# Design review: a minibinder against a Nonlabens GIN domain protein

The target was the putative auto-transporter adhesin head GIN domain-containing protein from Nonlabens.

Target sequence: MKKIVVVMLLLSFAFAKAQDRTKIKGNKEVTKRIIDVDMFESIEIGGDYEIAIAQGTSPQVEIITDSNIQPFINILVQNGNLTINQTAEIRRSKELKINIIYTEEFTTINVKDDAQLSSLTDLRMDNLQVNLKDDARVYLTGQVDELVFNGSADSRAECNLSGSSAQINLSGSSNLKALTMYDRVDFMLTDRAESRMEGDLDNSTMVLEGRSKMEGKNLEVKDLKLKITRNADAQVNAKDNLELRASGDAKVELYNNPKIGMAEFTGKAMLMKK

Starting binder sequence: MKIKGLDLKVTDATIENNNYHVDLIHDDKEYEAAVSKKGDLYIALLFLPDGPGIRLSFEEAEEVAEEAEKYLA

Predicted starting complex, target first:
């Protein structure tokens, strides 16, 4: 009797393993499954999932999808990193929404492939690092005291954030549109990265290289240090001071009327007051 | 002073941390210059009402800085 039960259980497990390449069509019976998960500090979201995050009192994942799809969506927390694993190819679904409930330990967002992540509720965090690659898209609103934002490849982001300090690094063909109210935001833009920035800063250091573009005429910066080289283009708005290092074929359009210190102005660089 | 074919006259100036902001006039048109002094050498742009800032030679930049200093004296 016990040996027969063990064999039947092993066969069931082997059958589940054979289903790893199963193709499934959603049955249109939308259900909600709530999964308590271990504490996580980071999430890594890939595929083409559309994820929402919200703050809660305990870490959870909410999956809203066709009832026959539910068993094929795995949530894994390993070494504090939450991932979503799909063990079948989903041909169609009536609905596929995944909500991640984070707690105070959460500090890191990683998005890749064609995945999308948004803040369902306003963020209220001391520290956040955001890393985007591939064709990732991110939409964030809230208060983040210390932000590190890394956009690469063909990623896109739209943010409305406030806090004390941020570092924004954009490479590849990445794109960031943001409203920022910070004491300090520093920028590194390379390759063909583009940023459209609005808001108010006390201080900023911007380093623009390659064929990058800063659209910052509505980002008022009291004290701006700008290094711009190669074929980068910048629209900047400096209220009190601009320290400028320009070279290559860099082009700068200066909004406002700051005091200008030129630490470097070489090559075919251009500065136009607007 | 004569710079880039213009007979420019200083109408206002400020100097801070070896950076000069100089307001200039020629034929009732307003111009501006930004001059940054680095040791004995100068980096300077003359801003016309239209177009990008025009680079000044070291000698032209020094003359703008000297005229600004005379204005403030």
């Amino acid at each position: 009797m016990k040996k027969i039960v063990v064999v039947m259980l092993l066969l069931s497990f082997a059958f589940a393993k054979a289903q790893d390449r199963t193709k499934i069509k959603g049955n249109k019976e939308v259900t909600k499954r709530i999964i308590d998960v271990d504490m996580f500090e980071s999430i890594e979201i890939g595929g083409d999932y559309e994820i929402a995050i919200a703050q809660g009192t305990s870490p959870q994942v909410e999956i809203i999808t066709d009832s026959n799809i539910q068993p094929f969506i795995n949530i894994l927390v390993q070494n504090g990193n939450l991932t979503i694993n799909q063990t079948a190819e989903i041909r169609r679904s009536k609905e596929l929404k995944i909500n991640i409930i984070y707690t105070e330990e959460f500090t890191t967002i990683n998005v890749k492939d064609d995945a999308q992540l948004s803040s369902l509720t306003d963020l209220r965090m001391d520290n956040l690092q955001v890393n985007l690659k591939d064709d990732a898209r991110v939409y964030l609103t809230g208060q983040v005291d210390e932000l590190v934002f890394n956009g690469s490849a063909d990623s896109r982001a739209e943010c409305n954030l406030s806090g004390s300090s941020a570092q924004i690094n954009l490479s590849g063909s990445s794109n960031l549109k943001a409203l920022t109210m910070y004491d300090r935001v520093d920028f590194m833009l390379t390759d063909r990265a583009e940023s459209r920035m609005e808001g108010d800063l006390d201080n900023s250091t911007m380093v623009l290289e390659g064929r990058s573009k800063m659209e910052g005429k509505n980002l008022e910066v009291k004290d701006l240090k700008l290094k711009i080289t190669r074929n980068a283009d910048a629209q900047v708005n400096a209220k009190d001071n601009l320290e400028l290092r320009a070279s290559g074929d860099a082009k700068v359009e200066l909004y406002n009327n700051p005091k200008i210190g030129m630490a470097e102005f070489t090559g075919k660089a251009m500065l136009m007051k607007k | 002073m004569k710079i880039k074919g213009l007979d420019l006259k200083v109408t206002d100036a400020t100097i801070e941390n070896n950076n000069y902001h100089v307001d200039l006039i020629h034929d009732d048109k307003e111009y501006e210059a930004a001059v940054s002094k680095k040791g004995d050498l100068y980096i300077a742009l003359l801003f016309l009402p239209d177009g990008p800032g025009i680079r000044l030679s070291f000698e032209e930049a020094e003359e703008v800085a000297e005229e600004a200093e005379k204005y403030l004296a």

All structures and outcomes described here were computed, not measured.

## N19D

Binder Asn19, on strand 3, rested against target Gly261 and was replaced by aspartate. Against the target, N19D made for a worse predicted binder, and the parent sequence was retained.

Asp19 only grazed target Ile260, Gly261 and Met262, and binder Pro52 lost its contact with target Met270. The two side chains are similar in size, so the likely cost was placing a negative charge beside an uncharged stretch of the target.

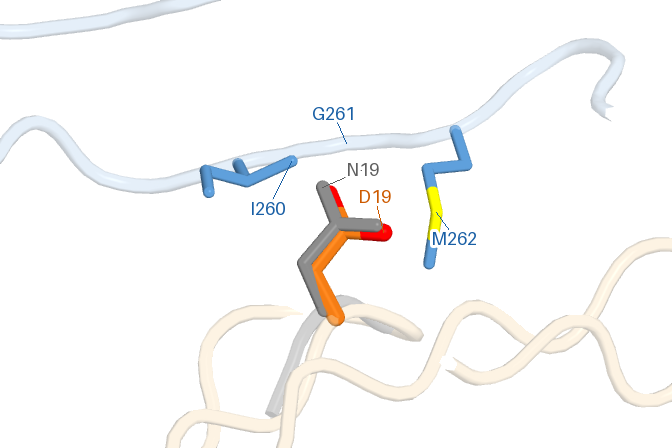
N19D, with the old side chain in gray, the new one in orange, and target Ile260, Gly261 and Met262 in blue. Here and below, any dashes link polar atoms that lie close in one sampled model; the text goes by what most predictions agree on, which may be fewer bonds.

## N19L

The same Asn19, next to target Gly261, was changed to leucine. This design registered essentially no change from the parent sequence in predicted binding and was not carried forward.

Leu19 kept the Gly261 contact, suggesting that a neutral side chain of this size sufficed, polar or not. Elsewhere, binder Gly51 gained a backbone hydrogen bond with target Lys273, while binder Pro52 lost target Met270 and binder Arg55 lost its hydrogen bond to target Ala269.

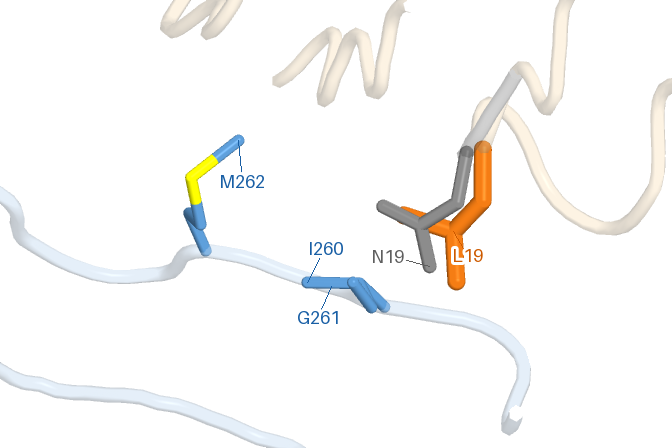
N19L beside target Ile260, Gly261 and Met262.

## A44W

Binder Ala44, on strand 5, had only marginal contact with target Met262 and was mutated to tryptophan. A44W was expected to lower affinity sharply and was dropped.

The binder could no longer be placed reliably on the target. Its residues Ile43 and Leu45 both met target Met262, and side chains alternate along a strand, so position 44 probably faced the binder's own interior. A bulky indole there may have disrupted the fold.

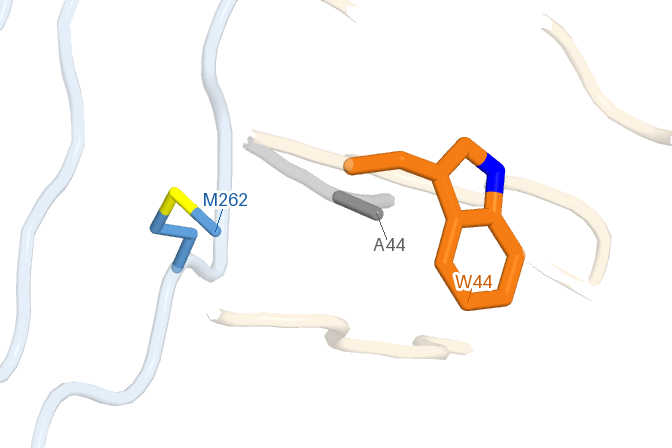
A44W with target Met262.

## R55E

Binder Arg55, on strand 6, lay against target Phe265 and Thr266 and hydrogen-bonded to the target backbone at Thr266, Gly267 and Ala269. The prediction was that replacing it with glutamate greatly weakened binding, so arginine stayed.

No dependable model of the complex emerged. Arginine can donate hydrogen bonds to a loop's carbonyl oxygens, whereas glutamate is shorter and cannot, which plausibly left this target loop without a partner.

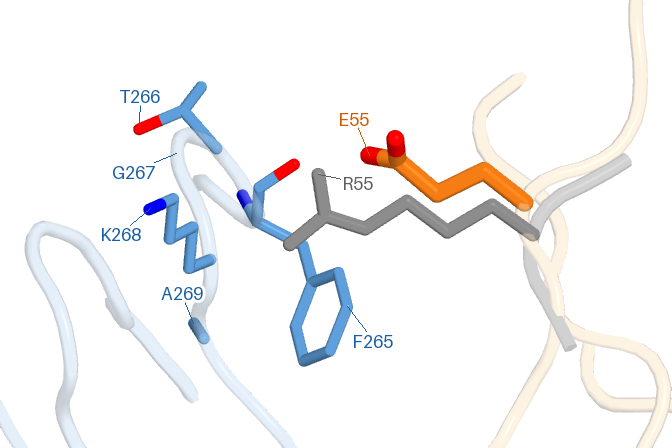
R55E and the target residues from Phe265 to Ala269.

## F47L

Binder Phe47, on strand 5, sat against target Ile260, Leu271 and Lys273 and was exchanged for leucine. F47L made for a far worse binder in the modelling and was discarded.

The bound arrangement became uncertain. Leucine preserves hydrophobicity, so the size and flat face of the ring were probably needed to span these target side chains.

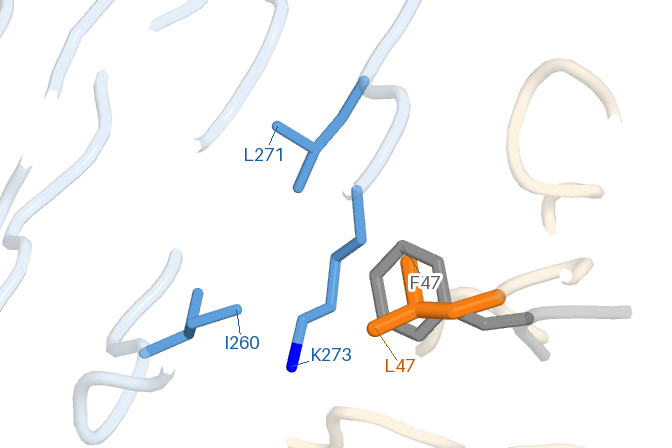
F47L with target Ile260, Leu271 and Lys273.

## N18G

Binder Asn18, a loop residue without a persistent target contact, became glycine. In computed binding, N18G was a regression from the parent sequence, which stayed in place.

Gly18 made no lasting contact either, so the contacts did not explain the result. Added flexibility just before strand 3 is one possibility.

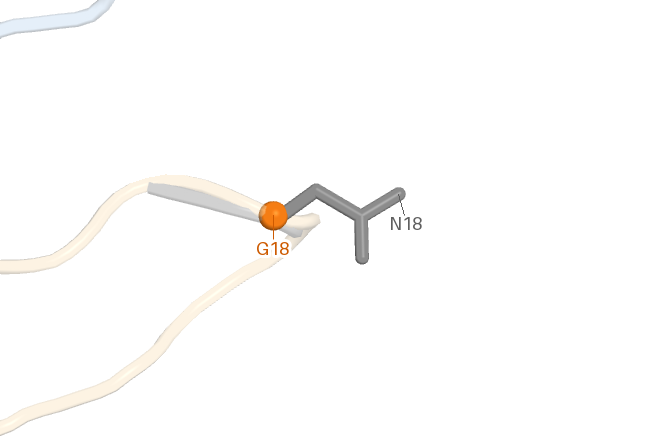
N18G, with no target residue near enough to be drawn.

## S36V

Binder Ser36, on strand 4, touched target Met262 and hydrogen-bonded to its backbone. Valine at this position was expected to reduce affinity severely and was not adopted.

The modelling gave no trustworthy placement for this design. Valine removes the hydroxyl and adds a branched, nonpolar group, so it may have both crowded the target backbone and left one of its polar groups unsatisfied.

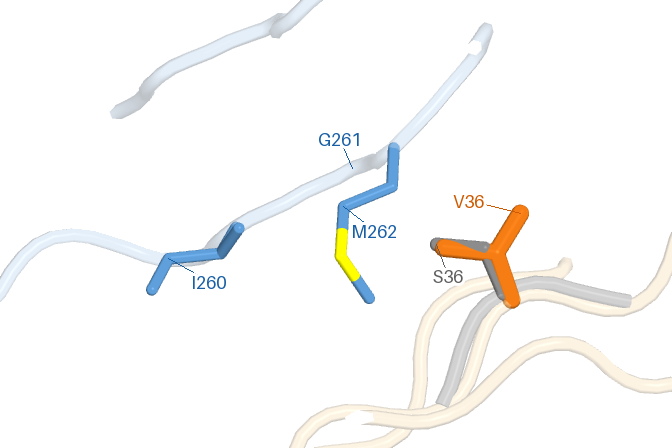
S36V laid onto the earlier design's pose, with target Ile260, Gly261 and Met262.

## P52K

Binder Pro52, on strand 6, contacted target Met270 and was mutated to lysine. P52K was predicted to strengthen binding greatly, and this design became the parent sequence.

Lys52 lay against target Met272, and binder Gly51 gained a backbone hydrogen bond with target Lys273, extending the pairing between binder Gly53 and target Leu271. Proline fits regular strands poorly, so its removal probably eased that pairing, while lysine's long aliphatic stem suited the methionine. The same hydrogen bond had appeared with N19L without a net benefit, so it may not have been the whole explanation.

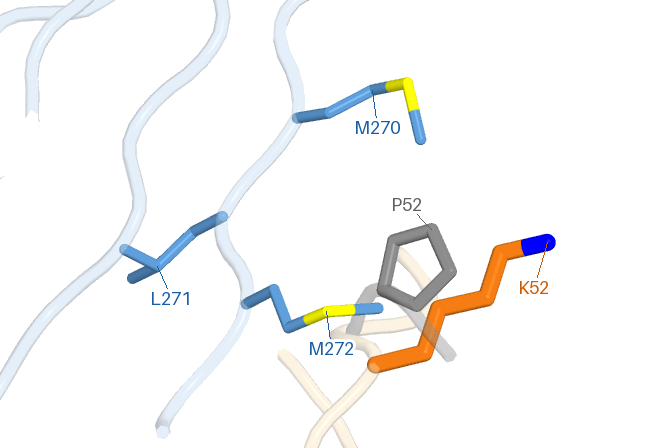
P52K alongside target Met270, Leu271 and Met272.

## E16D

Binder Glu16, on strand 2, leaned on target Lys259 and formed a salt bridge with it. Shortening it to aspartate made for a practically unchanged binder in the prediction, and glutamate was kept.

Asp16 held the salt bridge but gave up the packing, which suggested that the extra reach contributed little.

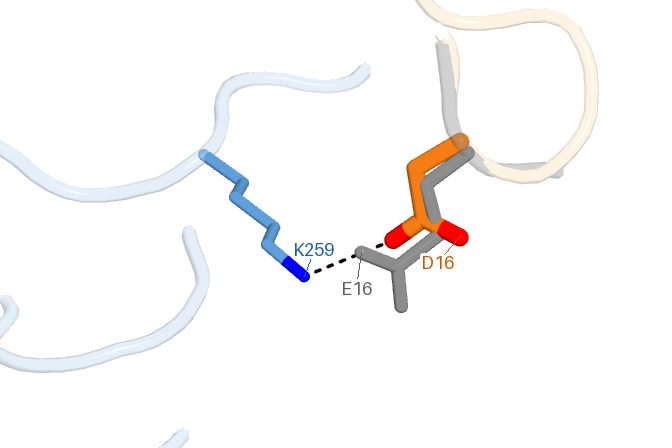
E16D with target Lys259.

## R55F

In the new parent sequence, binder Arg55 contacted target Phe265 and Thr266 and hydrogen-bonded to the backbone of target Gly267. Its mutation to phenylalanine was a large regression in predicted binding and was rejected.

The complex again could not be modelled with confidence. Phenylalanine offers packing surface but, like glutamate, no side-chain hydrogen-bond donor. Both results pointed to a need for arginine's reach and its bonds to the loop backbone.

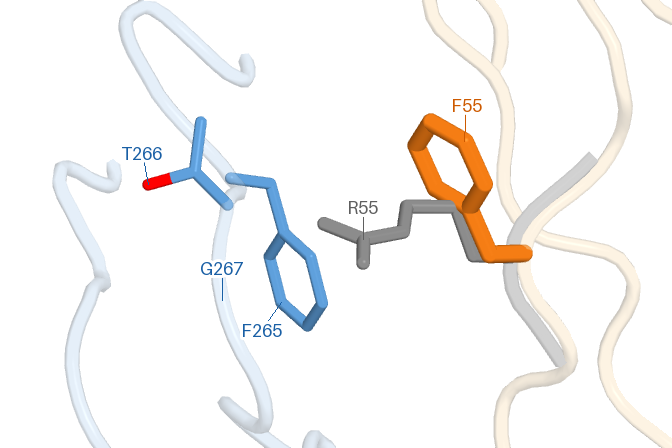
R55F with target Phe265, Thr266 and Gly267.

## G51Q

Binder Gly51, on strand 6, shared a backbone hydrogen bond with target Lys273 and was changed to glutamine. G51Q was expected to lower affinity substantially, so glycine remained.

Gln51 kept that bond and added packing against the same lysine, while binder Ile43 lost a contact with target Glu264. These changes hardly accounted for so large a drop. Glycine may have allowed a backbone shape that is strained for glutamine.

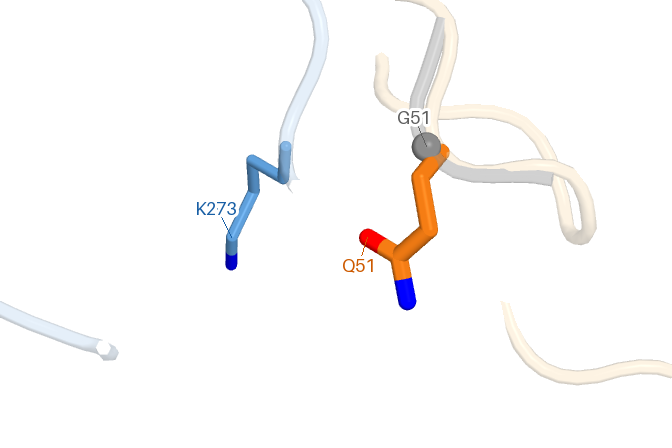
G51Q next to target Lys273.

## K38I

Binder Lys38, on strand 4, sat near the similarly charged target Arg245 and was replaced by isoleucine. The prediction was that K38I left binding about the same, and it was not taken forward.

Ile38 removed the charge pairing and touched target Ala263. Either the repulsion had been minor, or its relief was offset by losing something lysine supplied.

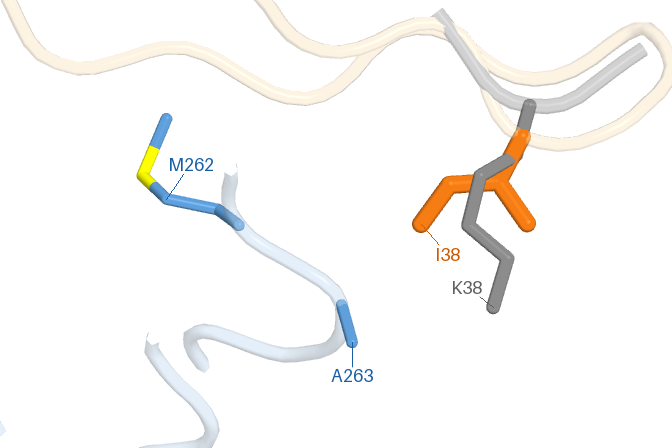
K38I with target Met262 and Ala263.

## H21N

Binder His21, on strand 3, only brushed target Asn257 and Lys273 and was mutated to asparagine. H21N made for a better predicted binder and joined P52K in the parent sequence.

Asn21 settled against target Lys259 and Ile260 and hydrogen-bonded to the latter's backbone. Binder Glu32 also gained packing against its salt-bridge partner, target Lys273. The smaller amide apparently fitted along the target strand better than the imidazole ring had.

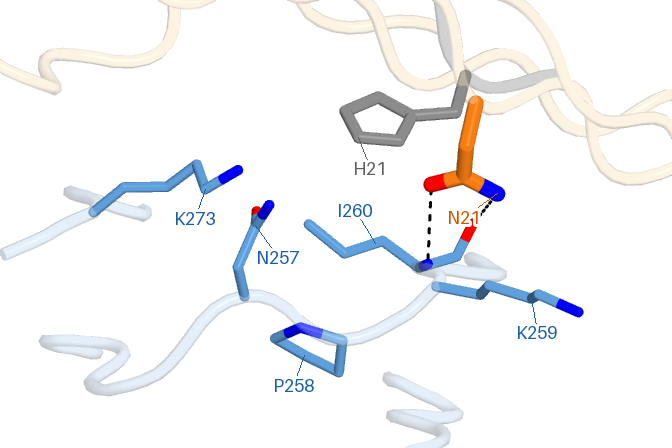
H21N with target Asn257, Pro258, Lys259, Ile260 and Lys273.

## A44G

Binder Ala44, still in only glancing contact with target Met262, was changed to glycine. A44G fell behind the parent sequence in computed binding and was not kept.

Gly44 was equally peripheral, and binder Glu32 lost its packing against target Lys273. Taken with A44W, this suggested a structural role for alanine, with tryptophan too large and glycine leaving the strand less well supported.

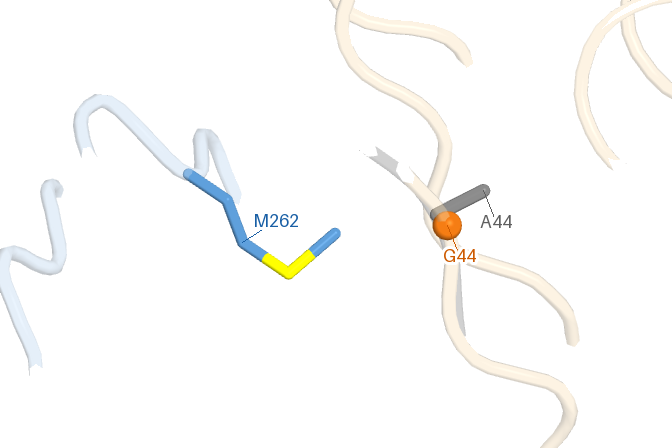
A44G with target Met262.

## P52K/H21N and the target's preferences

The best design overall carried P52K/H21N. It was predicted to bind far better than the starting sequence, and its interface was modelled with confidence.

Final binder sequence: MKIKGLDLKVTDATIENNNYNVDLIHDDKEYEAAVSKKGDLYIALLFLPDGKGIRLSFEEAEEVAEEAEKYLA

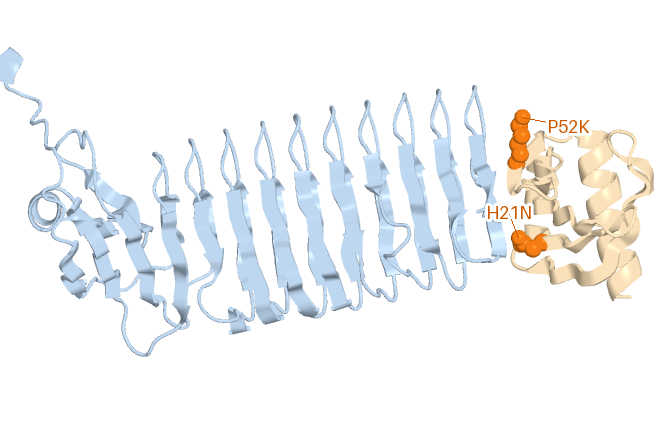
The whole final complex, with the target in pale blue, the binder in pale orange and the P52K/H21N side chains as orange spheres.

The predictions favored a binder that covered the nonpolar side chains of the target's C-terminal strands while hydrogen-bonding to the backbone around them. At the center, binder Phe47 spanned target Ile260, Leu271 and Lys273, and leucine was no substitute for its ring. Binder Leu45 met target Met262, Phe265 and Leu271, supported by binder Ile43 and Ala34, although these hydrophobic positions were never varied.

Along strand 6, the favored binder segment was Gly51, Lys52 and Gly53, with the glycines pairing with the backbone of target Lys273 and Leu271 and the long side chain between them lying on target Met272. Other target backbone groups were best served by polar binder side chains: a compact amide at 21 for Ile260, a small hydroxyl at 36 for Met262, and arginine at 55 for Gly267 and Ala269. Binder Lys38 also bonded to the backbone of target Ala263 in the final model, though isoleucine had been tolerated earlier.

Acidic binder residues at 16 and 32 paired with target Lys259 and Lys273, and either acid served at 16. Binder position 19 accepted neutral asparagine or leucine. The predictions disfavored a binder with aspartate at 19, proline at 52, histidine at 21, valine at 36, glutamine at 51, glycine at 18, glutamate or phenylalanine at 55, or either tryptophan or glycine in place of Ala44.